# Designing a minibinder against a Bacteroidota lactoylglutathione lyase family enzyme

Target, a catechol 2,3-dioxygenase-like lactoylglutathione lyase family enzyme from Bacteroidota: MITGLYETHIYVENLQNSIAFYKNILGLEQCRYEEDRKIAFFWIGKPQEAMLGLWEKPKNEIDKRHFAFRCDKEYILNESVDFLKAHDLKPYNFLKNGSEQPMVFAWMPAVAIYFLDPDGHQLEFISILEGNARPELGVISFEEWERIKT

Starting binder, 70 residues: RNYYLELYFDDDDDFYGGLGIWILAIMYDDGSVVAAEYRYADADSDESDADIIAYLYERADYLIALLESQ

Predicted complex (target, then binder):
């Protein structure tokens, strides 16, 4: 029986540049480097919880992928936007409306914010929210989500 | 408070999975987004943009009524 997702892998054009991004900016712990295959592996969360693999490939072999990192709700709401901007990243929400406001997917429910890695892979910080799923609400601001759930 | 509606289309293939998306945003008069309804558009589908837009306005009316009832 499947109990979770353990690992995902992405292609990157410049492995050392991506190592610097995921290790030094995002703070992931590198656990393996295979120089001859040009692969680097990182723990996501505590060691042995999950893994990210970076594989160096020519630019024309890179298809953009999407995956999300679990984060604390308070980090997403109060710190993540400033953190991303301090590292010259561009936070955006699902609506791509020019706002940097994290938004709630009411059907999960979860609050999330997006940004790009160096190759244009779409990264996400996400936190599952307390309360019942409300799929009828679409995508909603966190302020309105909090008002409705009480 | 009054709600302002803004309808727009986006076709960023990398973000929306190779489909366009219609978004109807519900905002306060200061421009802050309250909520949004959305529906993906597939050029190969029989569903027209007019049908999608009508669906979104119906959803927005429902959502506004729900928010005002809270």
């Amino acid at each position: 029986m499947i109990t979770g997702l353990y690992e995902t892998h992405i292609y990157v054009e410049n492995l050392q540049n991506s190592i610097a991004f995921y290790k030094n900016i995002l703070g992931l712990e590198q656990c393996r480097y295979e120089e001859d295959r040009k692969i680097a592996f990182f723990w996501i969360g505590k060691p042995q919880e999950a893994m990210l693999g970076l594989w160096e490939k020519p630019k024309n072999e890179i298809d953009k992928r999407h995956f999300a990192f679990r984060c604390d709700k308070e980090y997403i709401l109060n710190e993540s936007v400033d953190f991303l901007k301090a590292h010259d990243l561009k936070p955006y929400n699902f609506l791509k409306n020019g706002s940097e406001q994290p938004m709630v997917f009411a059907w999960m429910p979860a609050v999330a914010i997006y940004f790009l890695d160096p190759d244009g892979h779409q990264l996400e910080f996400i936190s599952i929210l307390e309360g019942n799923a409300r799929p009828e609400l679409g995508v909603i601001s966190f302020e309105e989500w909090e008002r409705i759930k009480t | 408070r009054n709600y302002y509606l803004e309808l727009y289309f986006d076709d960023d293939d990398d973000f929306y999975g190779g489909l366009g998306i219609w978004i109807l945003a519900i905002m306060y008069d200061d421009g802050s987004v309250v909520a949004a309804e959305y529906r993906y558009a597939d050029a190969d589908s029989d569903e027209s943009d007019a049908d999608i837009i009508a669906y979104l306005y119906e959803r927005a009316d429902y959502l506004i009524a729900l928010l005002e009832s809270q």

The site has two main parts. The target loop carrying F94, L95 and K96 meets the binder's F15 and Y16, its acidic D10 and D12, and several sheet residues. The target stretch from E136 to I148 meets the binder's helix and third strand, where binder V34 and A36 pair backbone to backbone with target S141 and V139.

Every structure and binding outcome here comes from computation rather than experiment. Each design is built on, and compared with, the best one so far, called the baseline. Residues belong to the binder unless marked as the target's.

## 1. D14V

Should D14V be made, recognition of the target is predicted to stay about the same. In its loop, D14 forms a salt bridge with target K64 and a backbone hydrogen bond to target Q122. Valine keeps only the packing against the lysine. Meanwhile V33 gains contacts with target L95, Q101 and M103, which may compensate. The starting design remains the baseline.

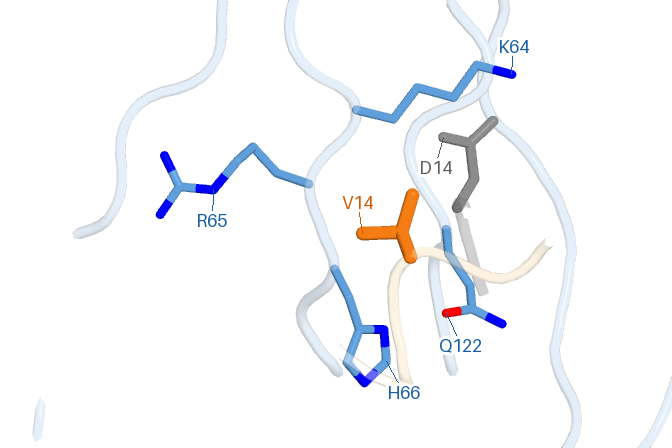
D14V, with the old side chain in gray, the new one in orange, and target K64, R65, H66 and Q122 in blue. Here and below, any dashes link polar atoms that lie close in one sampled model; the text follows the consensus of the predictions, so the two can differ.

## 2. Y16I, R59F, L67F

The combination Y16I, R59F and L67F is worth a look, because it severely impairs predicted binding. Loop residue Y16 and helix residues R59 and L67 originally hydrogen-bond to target F94, E136 and R147, respectively. The new binder cannot be placed reliably on the target, so its contacts are unknown and no single substitution can be blamed.

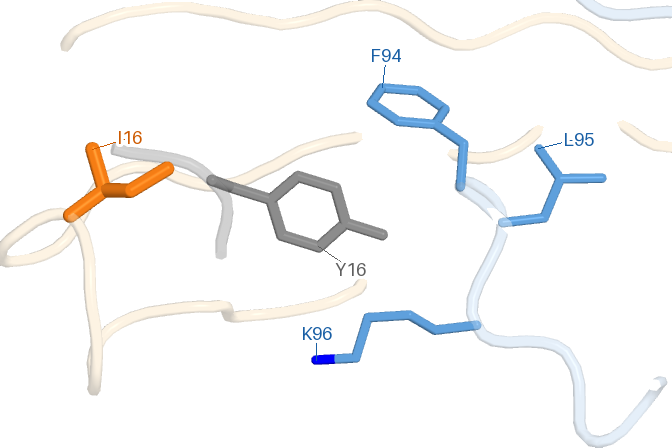
Y16I laid onto the earlier design's pose, beside target F94, L95 and K96.

## 3. D14Q

D14Q, applied to this binder, is expected to yield a looser complex than the baseline. Neutral glutamine still rests against target K64 but gives up the salt bridge and the hydrogen bond to target Q122. Valine loses the same bonds without penalty, so those losses alone do not explain the result.

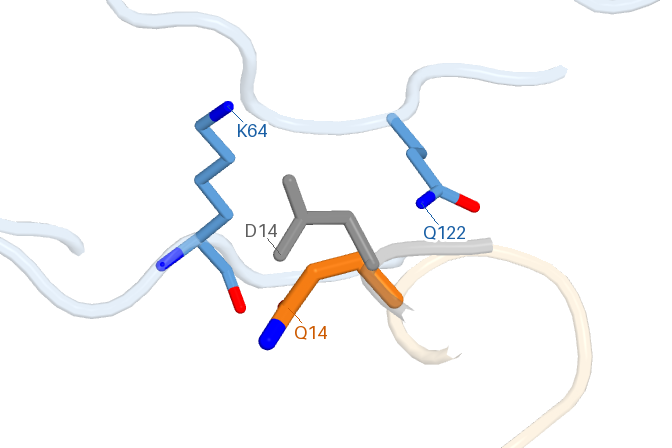
D14Q with target K64 and Q122.

## 4. F15M, E37K, Y40I

Here's the takeaway for F15M, E37K and Y40I: predicted binding deteriorates. The F15 ring nestles among target Y92, F94, K96, Y114 and Q122, whereas methionine reaches only the last. On the third strand, K37 gains a hydrogen bond to the backbone of target E136 as R59 loses its own, and I40 makes no lasting contact. Losing the ring is a plausible cause, though it is not isolated here.

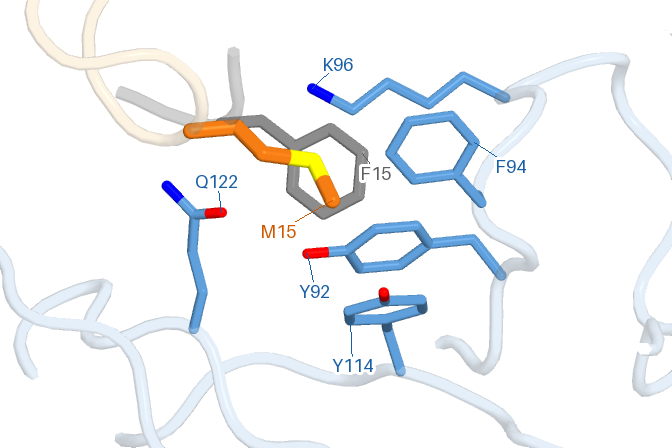
F15M with target Y92, F94, K96, Y114 and Q122.

## 5. L66F

Relative to the baseline, L66F leaves the modelled association essentially unchanged. From the helix, leucine only grazes target R134 and L137, while the larger phenylalanine packs against target L137 and I148. Neighbouring L67 loses its own contact with target I148, suggesting that packing is merely redistributed. The substitution is not kept.

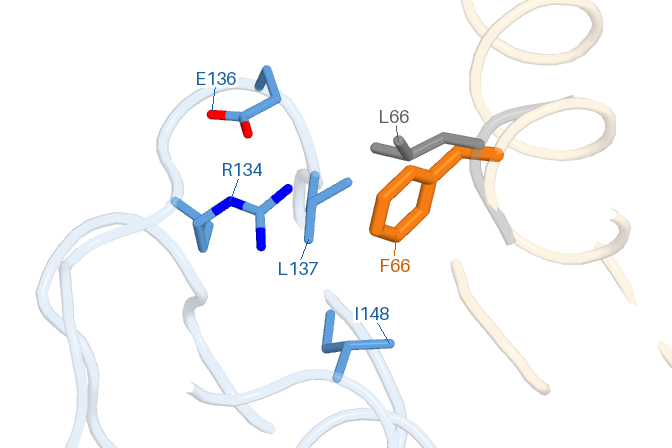
L66F with target R134, E136, L137 and I148.

## 6. A35N, R59I, L67I

The complex bearing A35N, R59I and L67I is predicted to be much looser than the baseline. On the third strand, N35 adds hydrogen bonds to the target backbone at L137 and V139. However, I59 loses the bond to target E136, and I67 loses both the bond to target R147 and close packing on target I148. The helix losses may outweigh the new bonds.

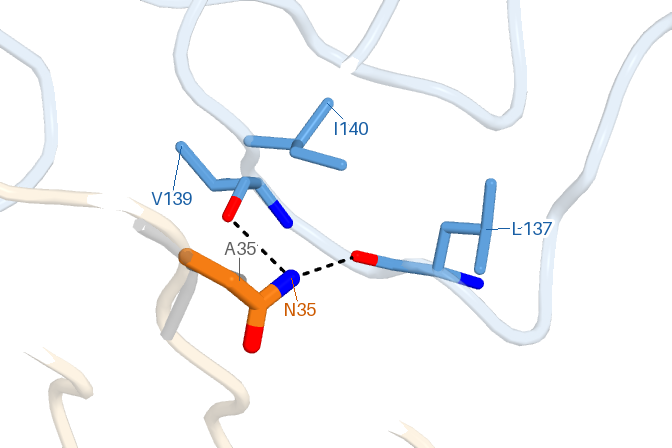
A35N with target L137, V139 and I140.

## 7. F15D, A35L, L63I

Should F15D, A35L and L63I be made, computed recognition of the target will deteriorate sharply. D15 trades the ring's broad packing for a salt bridge with target K96 and a hydrogen bond to target Q122. L35 adds contact with target L137, which position 63 continues to touch. Polar bonds seem a poor replacement for aromatic packing, although all three substitutions may contribute.

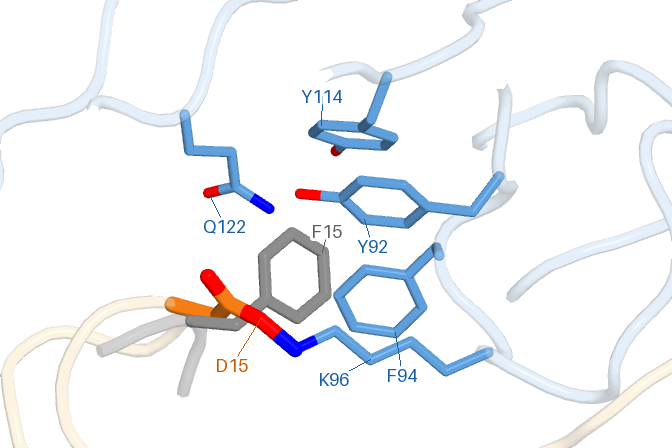
F15D with target Y92, F94, K96, Y114 and Q122.

## 8. I21F

I21F deserves a look, because it impairs modelled binding. Either side chain packs against target F94 from the second strand. With phenylalanine, however, F15 loses contact with target Y92 and F94, and D14 loses its bond to target Q122. The added bulk probably displaces this binder loop.

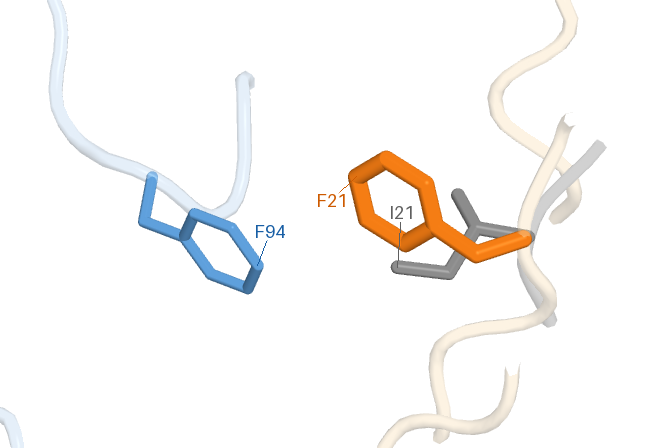
I21F with target F94.

## 9. F15D

F15D, applied alone, yields what is predicted to be a looser binder. Aspartate here finds no stable contact, and neighbouring Y16 loses its hydrogen bond to target F94 and its packing on target K96. With the substitution isolated, we can infer that the ring both fills a largely aromatic patch and steadies its own loop.

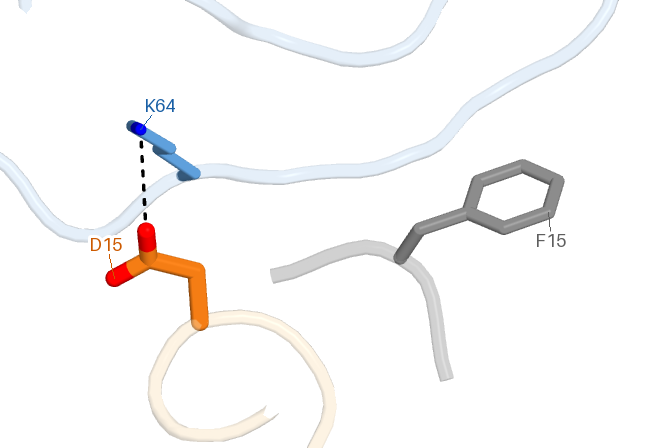
F15D, with the old binder laid onto the new pose, beside target K64.

## 10. E37Q, Y40F, Q70N

The takeaway for E37Q, Y40F and Q70N is that predicted binding improves. E37 only skims the target, but Q37 hydrogen-bonds to the target backbone at E136 and L137. An amide can donate hydrogen bonds where a carboxylate cannot, and it removes a negative charge near target E136.

F40, like the tyrosine before it, just brushes target F94. Terminal N70 exchanges packing on target I148 for a backbone hydrogen bond to target R147. The credit cannot be divided, and all three substitutions enter the new baseline.

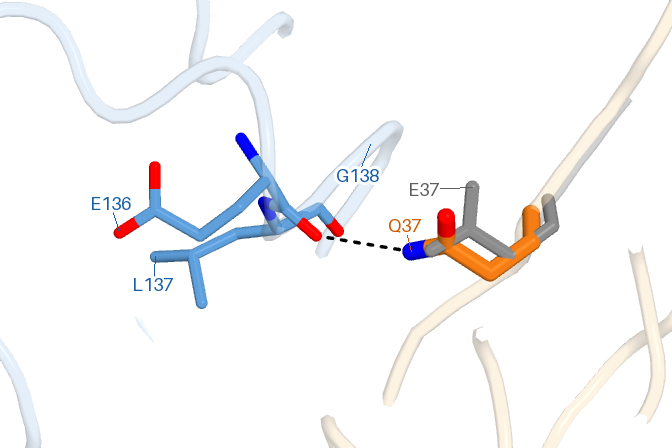
E37Q with target E136, L137 and G138.

## 11. F15L, L66F, L67Q

Relative to the new baseline, F15L, L66F and L67Q greatly weaken the computed association. Of the ring's partners, L15 retains only target Q122, as methionine does, hinting that hydrophobicity alone is insufficient there. F66 reaches target I148, but polar Q67 gives up packing on that residue and the backbone bond to target R147.

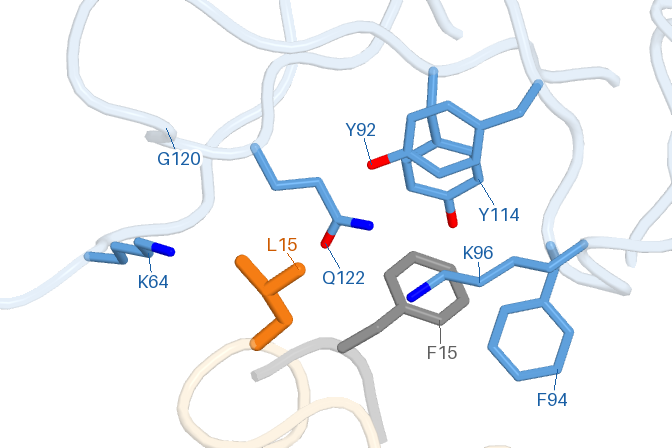
F15L with target residues including Y92, F94, Y114 and Q122.

## 12. Y8F, A36M, F40W

The complex formed with Y8F, A36M and F40W is expected to be far looser than the baseline. On the first strand, F8 lacks the hydroxyl that bonds to the backbone of target L95. M36 preserves strand pairing and adds packing on target V139, while W40 has no persistent contact. I23 also loses target L95, so both crowding and the missing hydroxyl are possible causes.

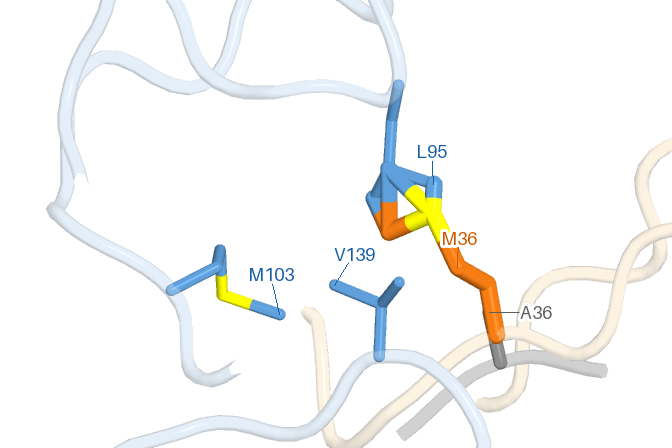
A36M with target L95, M103 and V139.

## 13. V33I

Should V33I be made, recognition of the target is predicted to improve. Valine at this loop position makes only glancing contacts. Isoleucine, one carbon larger, packs against target L95, S99, Q101 and M103, and its backbone hydrogen-bonds to target Q101. The closer fit apparently outweighs two lost bonds, from Q37 to target E136 and from N70 to target R147. V33I joins the baseline.

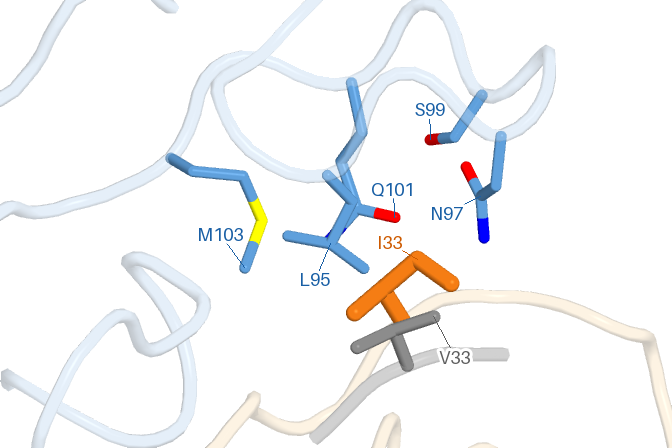
V33I with target L95, N97, S99, Q101 and M103.

## 14. V34A

V34A is worth a look, because it hardly moves predicted binding. Alanine preserves the strand pairing with target S141 and adds another hydrogen bond to it from the backbone. This position seems to work mainly through its main chain, which would explain why a smaller side chain is tolerated. The baseline keeps valine.

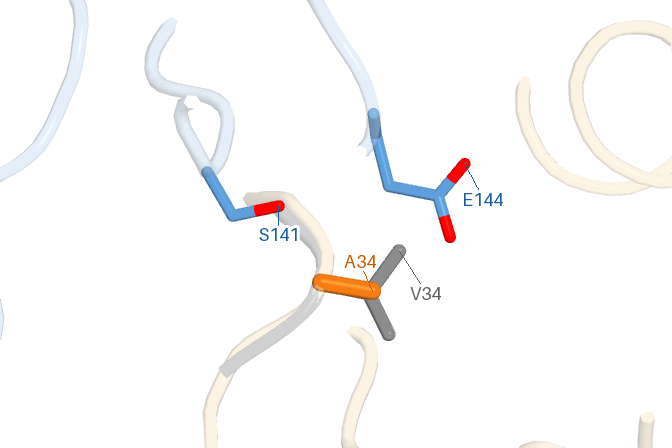
V34A with target S141 and E144.

## 15. D14E, V34A, Y55D

D14E, V34A and Y55D together yield a binder computed to be roughly equivalent to the baseline. The longer E14 loses the bonds to target K64 and Q122, A34 maintains strand pairing, and helix position 55 has no stable target contact either way. D13 takes over from D12 in the salt bridge with target K96, suggesting an adaptable acidic loop. None is carried forward.

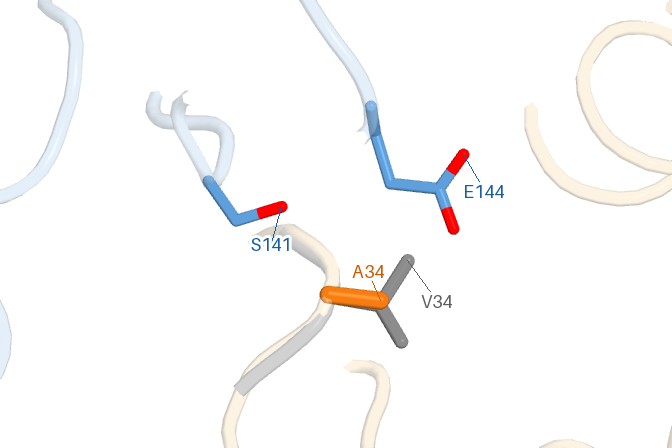
V34A in this combination, with target S141 and E144.

## 16. D14S, L63V, L66I

Here's the takeaway for D14S, L63V and L66I: modelled binding deteriorates. Serine keeps the backbone bond to target Q122 but cannot form the salt bridge with target K64. V63 and I66 both gain packing on target L137. However, I33 loses its packing on target L95 and S99 and its bond to target Q101, which may cost more than the helix gains.

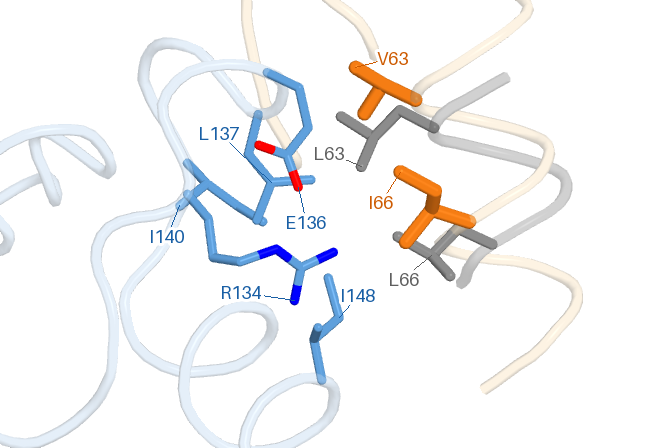
L66I and L63V with target R134, E136, L137, I140 and I148.

## 17. D10P, A25S, L63Y

Relative to the baseline, D10P, A25S and L63Y severely weaken the predicted association. Strand positions 10 and 25 remain marginal contacts. Y63 gains packing on target L137 and I140 and a hydrogen bond to target E144, but D14 loses its bonds to target K64 and Q122. Proline may distort the approach to that loop, or tyrosine may shift the binder; the contacts do not settle the cause.

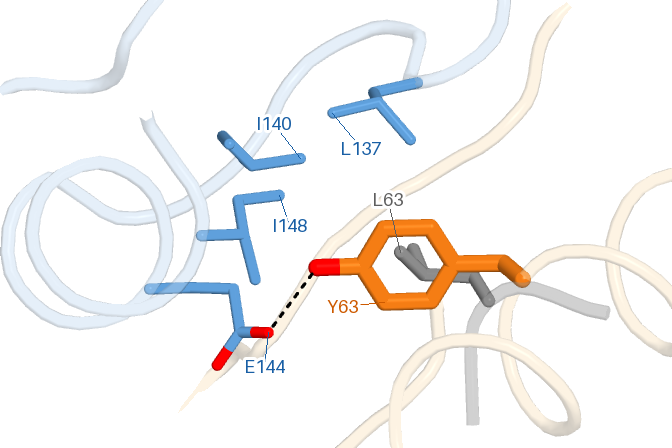
L63Y with target L137, I140, E144 and I148.

## 18. F15H, A35K, Y38F

The complex bearing F15H, A35K and Y38F is predicted to be much looser than the baseline. No trustworthy arrangement emerges, so only the old contacts guide us. Histidine makes the ring at position 15 more polar, lysine puts a long, charged chain where alanine meets target I140, and F38 removes a hydroxyl from a residue lying against target F94 and V139. Any of these could contribute.

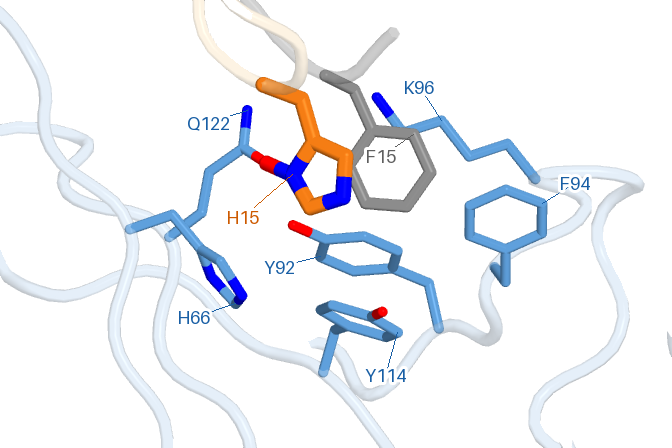
F15H with target H66, Y92, F94, K96, Y114 and Q122.

## What this target wants from a binder

The best overall is design 13: RNYYLELYFDDDDDFYGGLGIWILAIMYDDGSIVAAQYRFADADSDESDADIIAYLYERADYLIALLESN

It carries V33I, E37Q, Y40F and Q70N. Its interface is modelled with confidence, and its predicted binding is far better than that of the starting design.

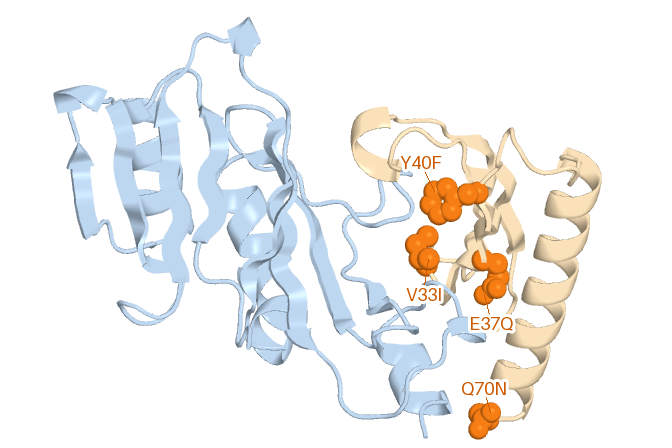
The final complex, with the target in pale blue, the binder in pale orange and the side chains that differ from the start as orange spheres.

Around target F94, L95 and K96, the predictions favor well-fitted hydrophobic side chains. Single substitutions support phenylalanine over aspartate at binder position 15, isoleucine over phenylalanine at 21, and isoleucine over valine at 33. The best design also keeps Y8 and Y16 bonded to the target backbone, and acidic loop residues facing target K64 and K96, although position 14 tolerates some change.

Along target E136 to I148, the predictions favor strand pairing through binder positions 34 and 36, with either valine or alanine at 34. Evidence from combined substitutions, which is less certain, favors alanine at 35 and 36, glutamine at 37, arginine at 59 and leucine at 67.

They argue against replacing F15, adding bulk that disturbs its loop, or giving up the helix contacts of R59 and L67. A new contact is no assurance of better predicted binding when established ones are lost elsewhere.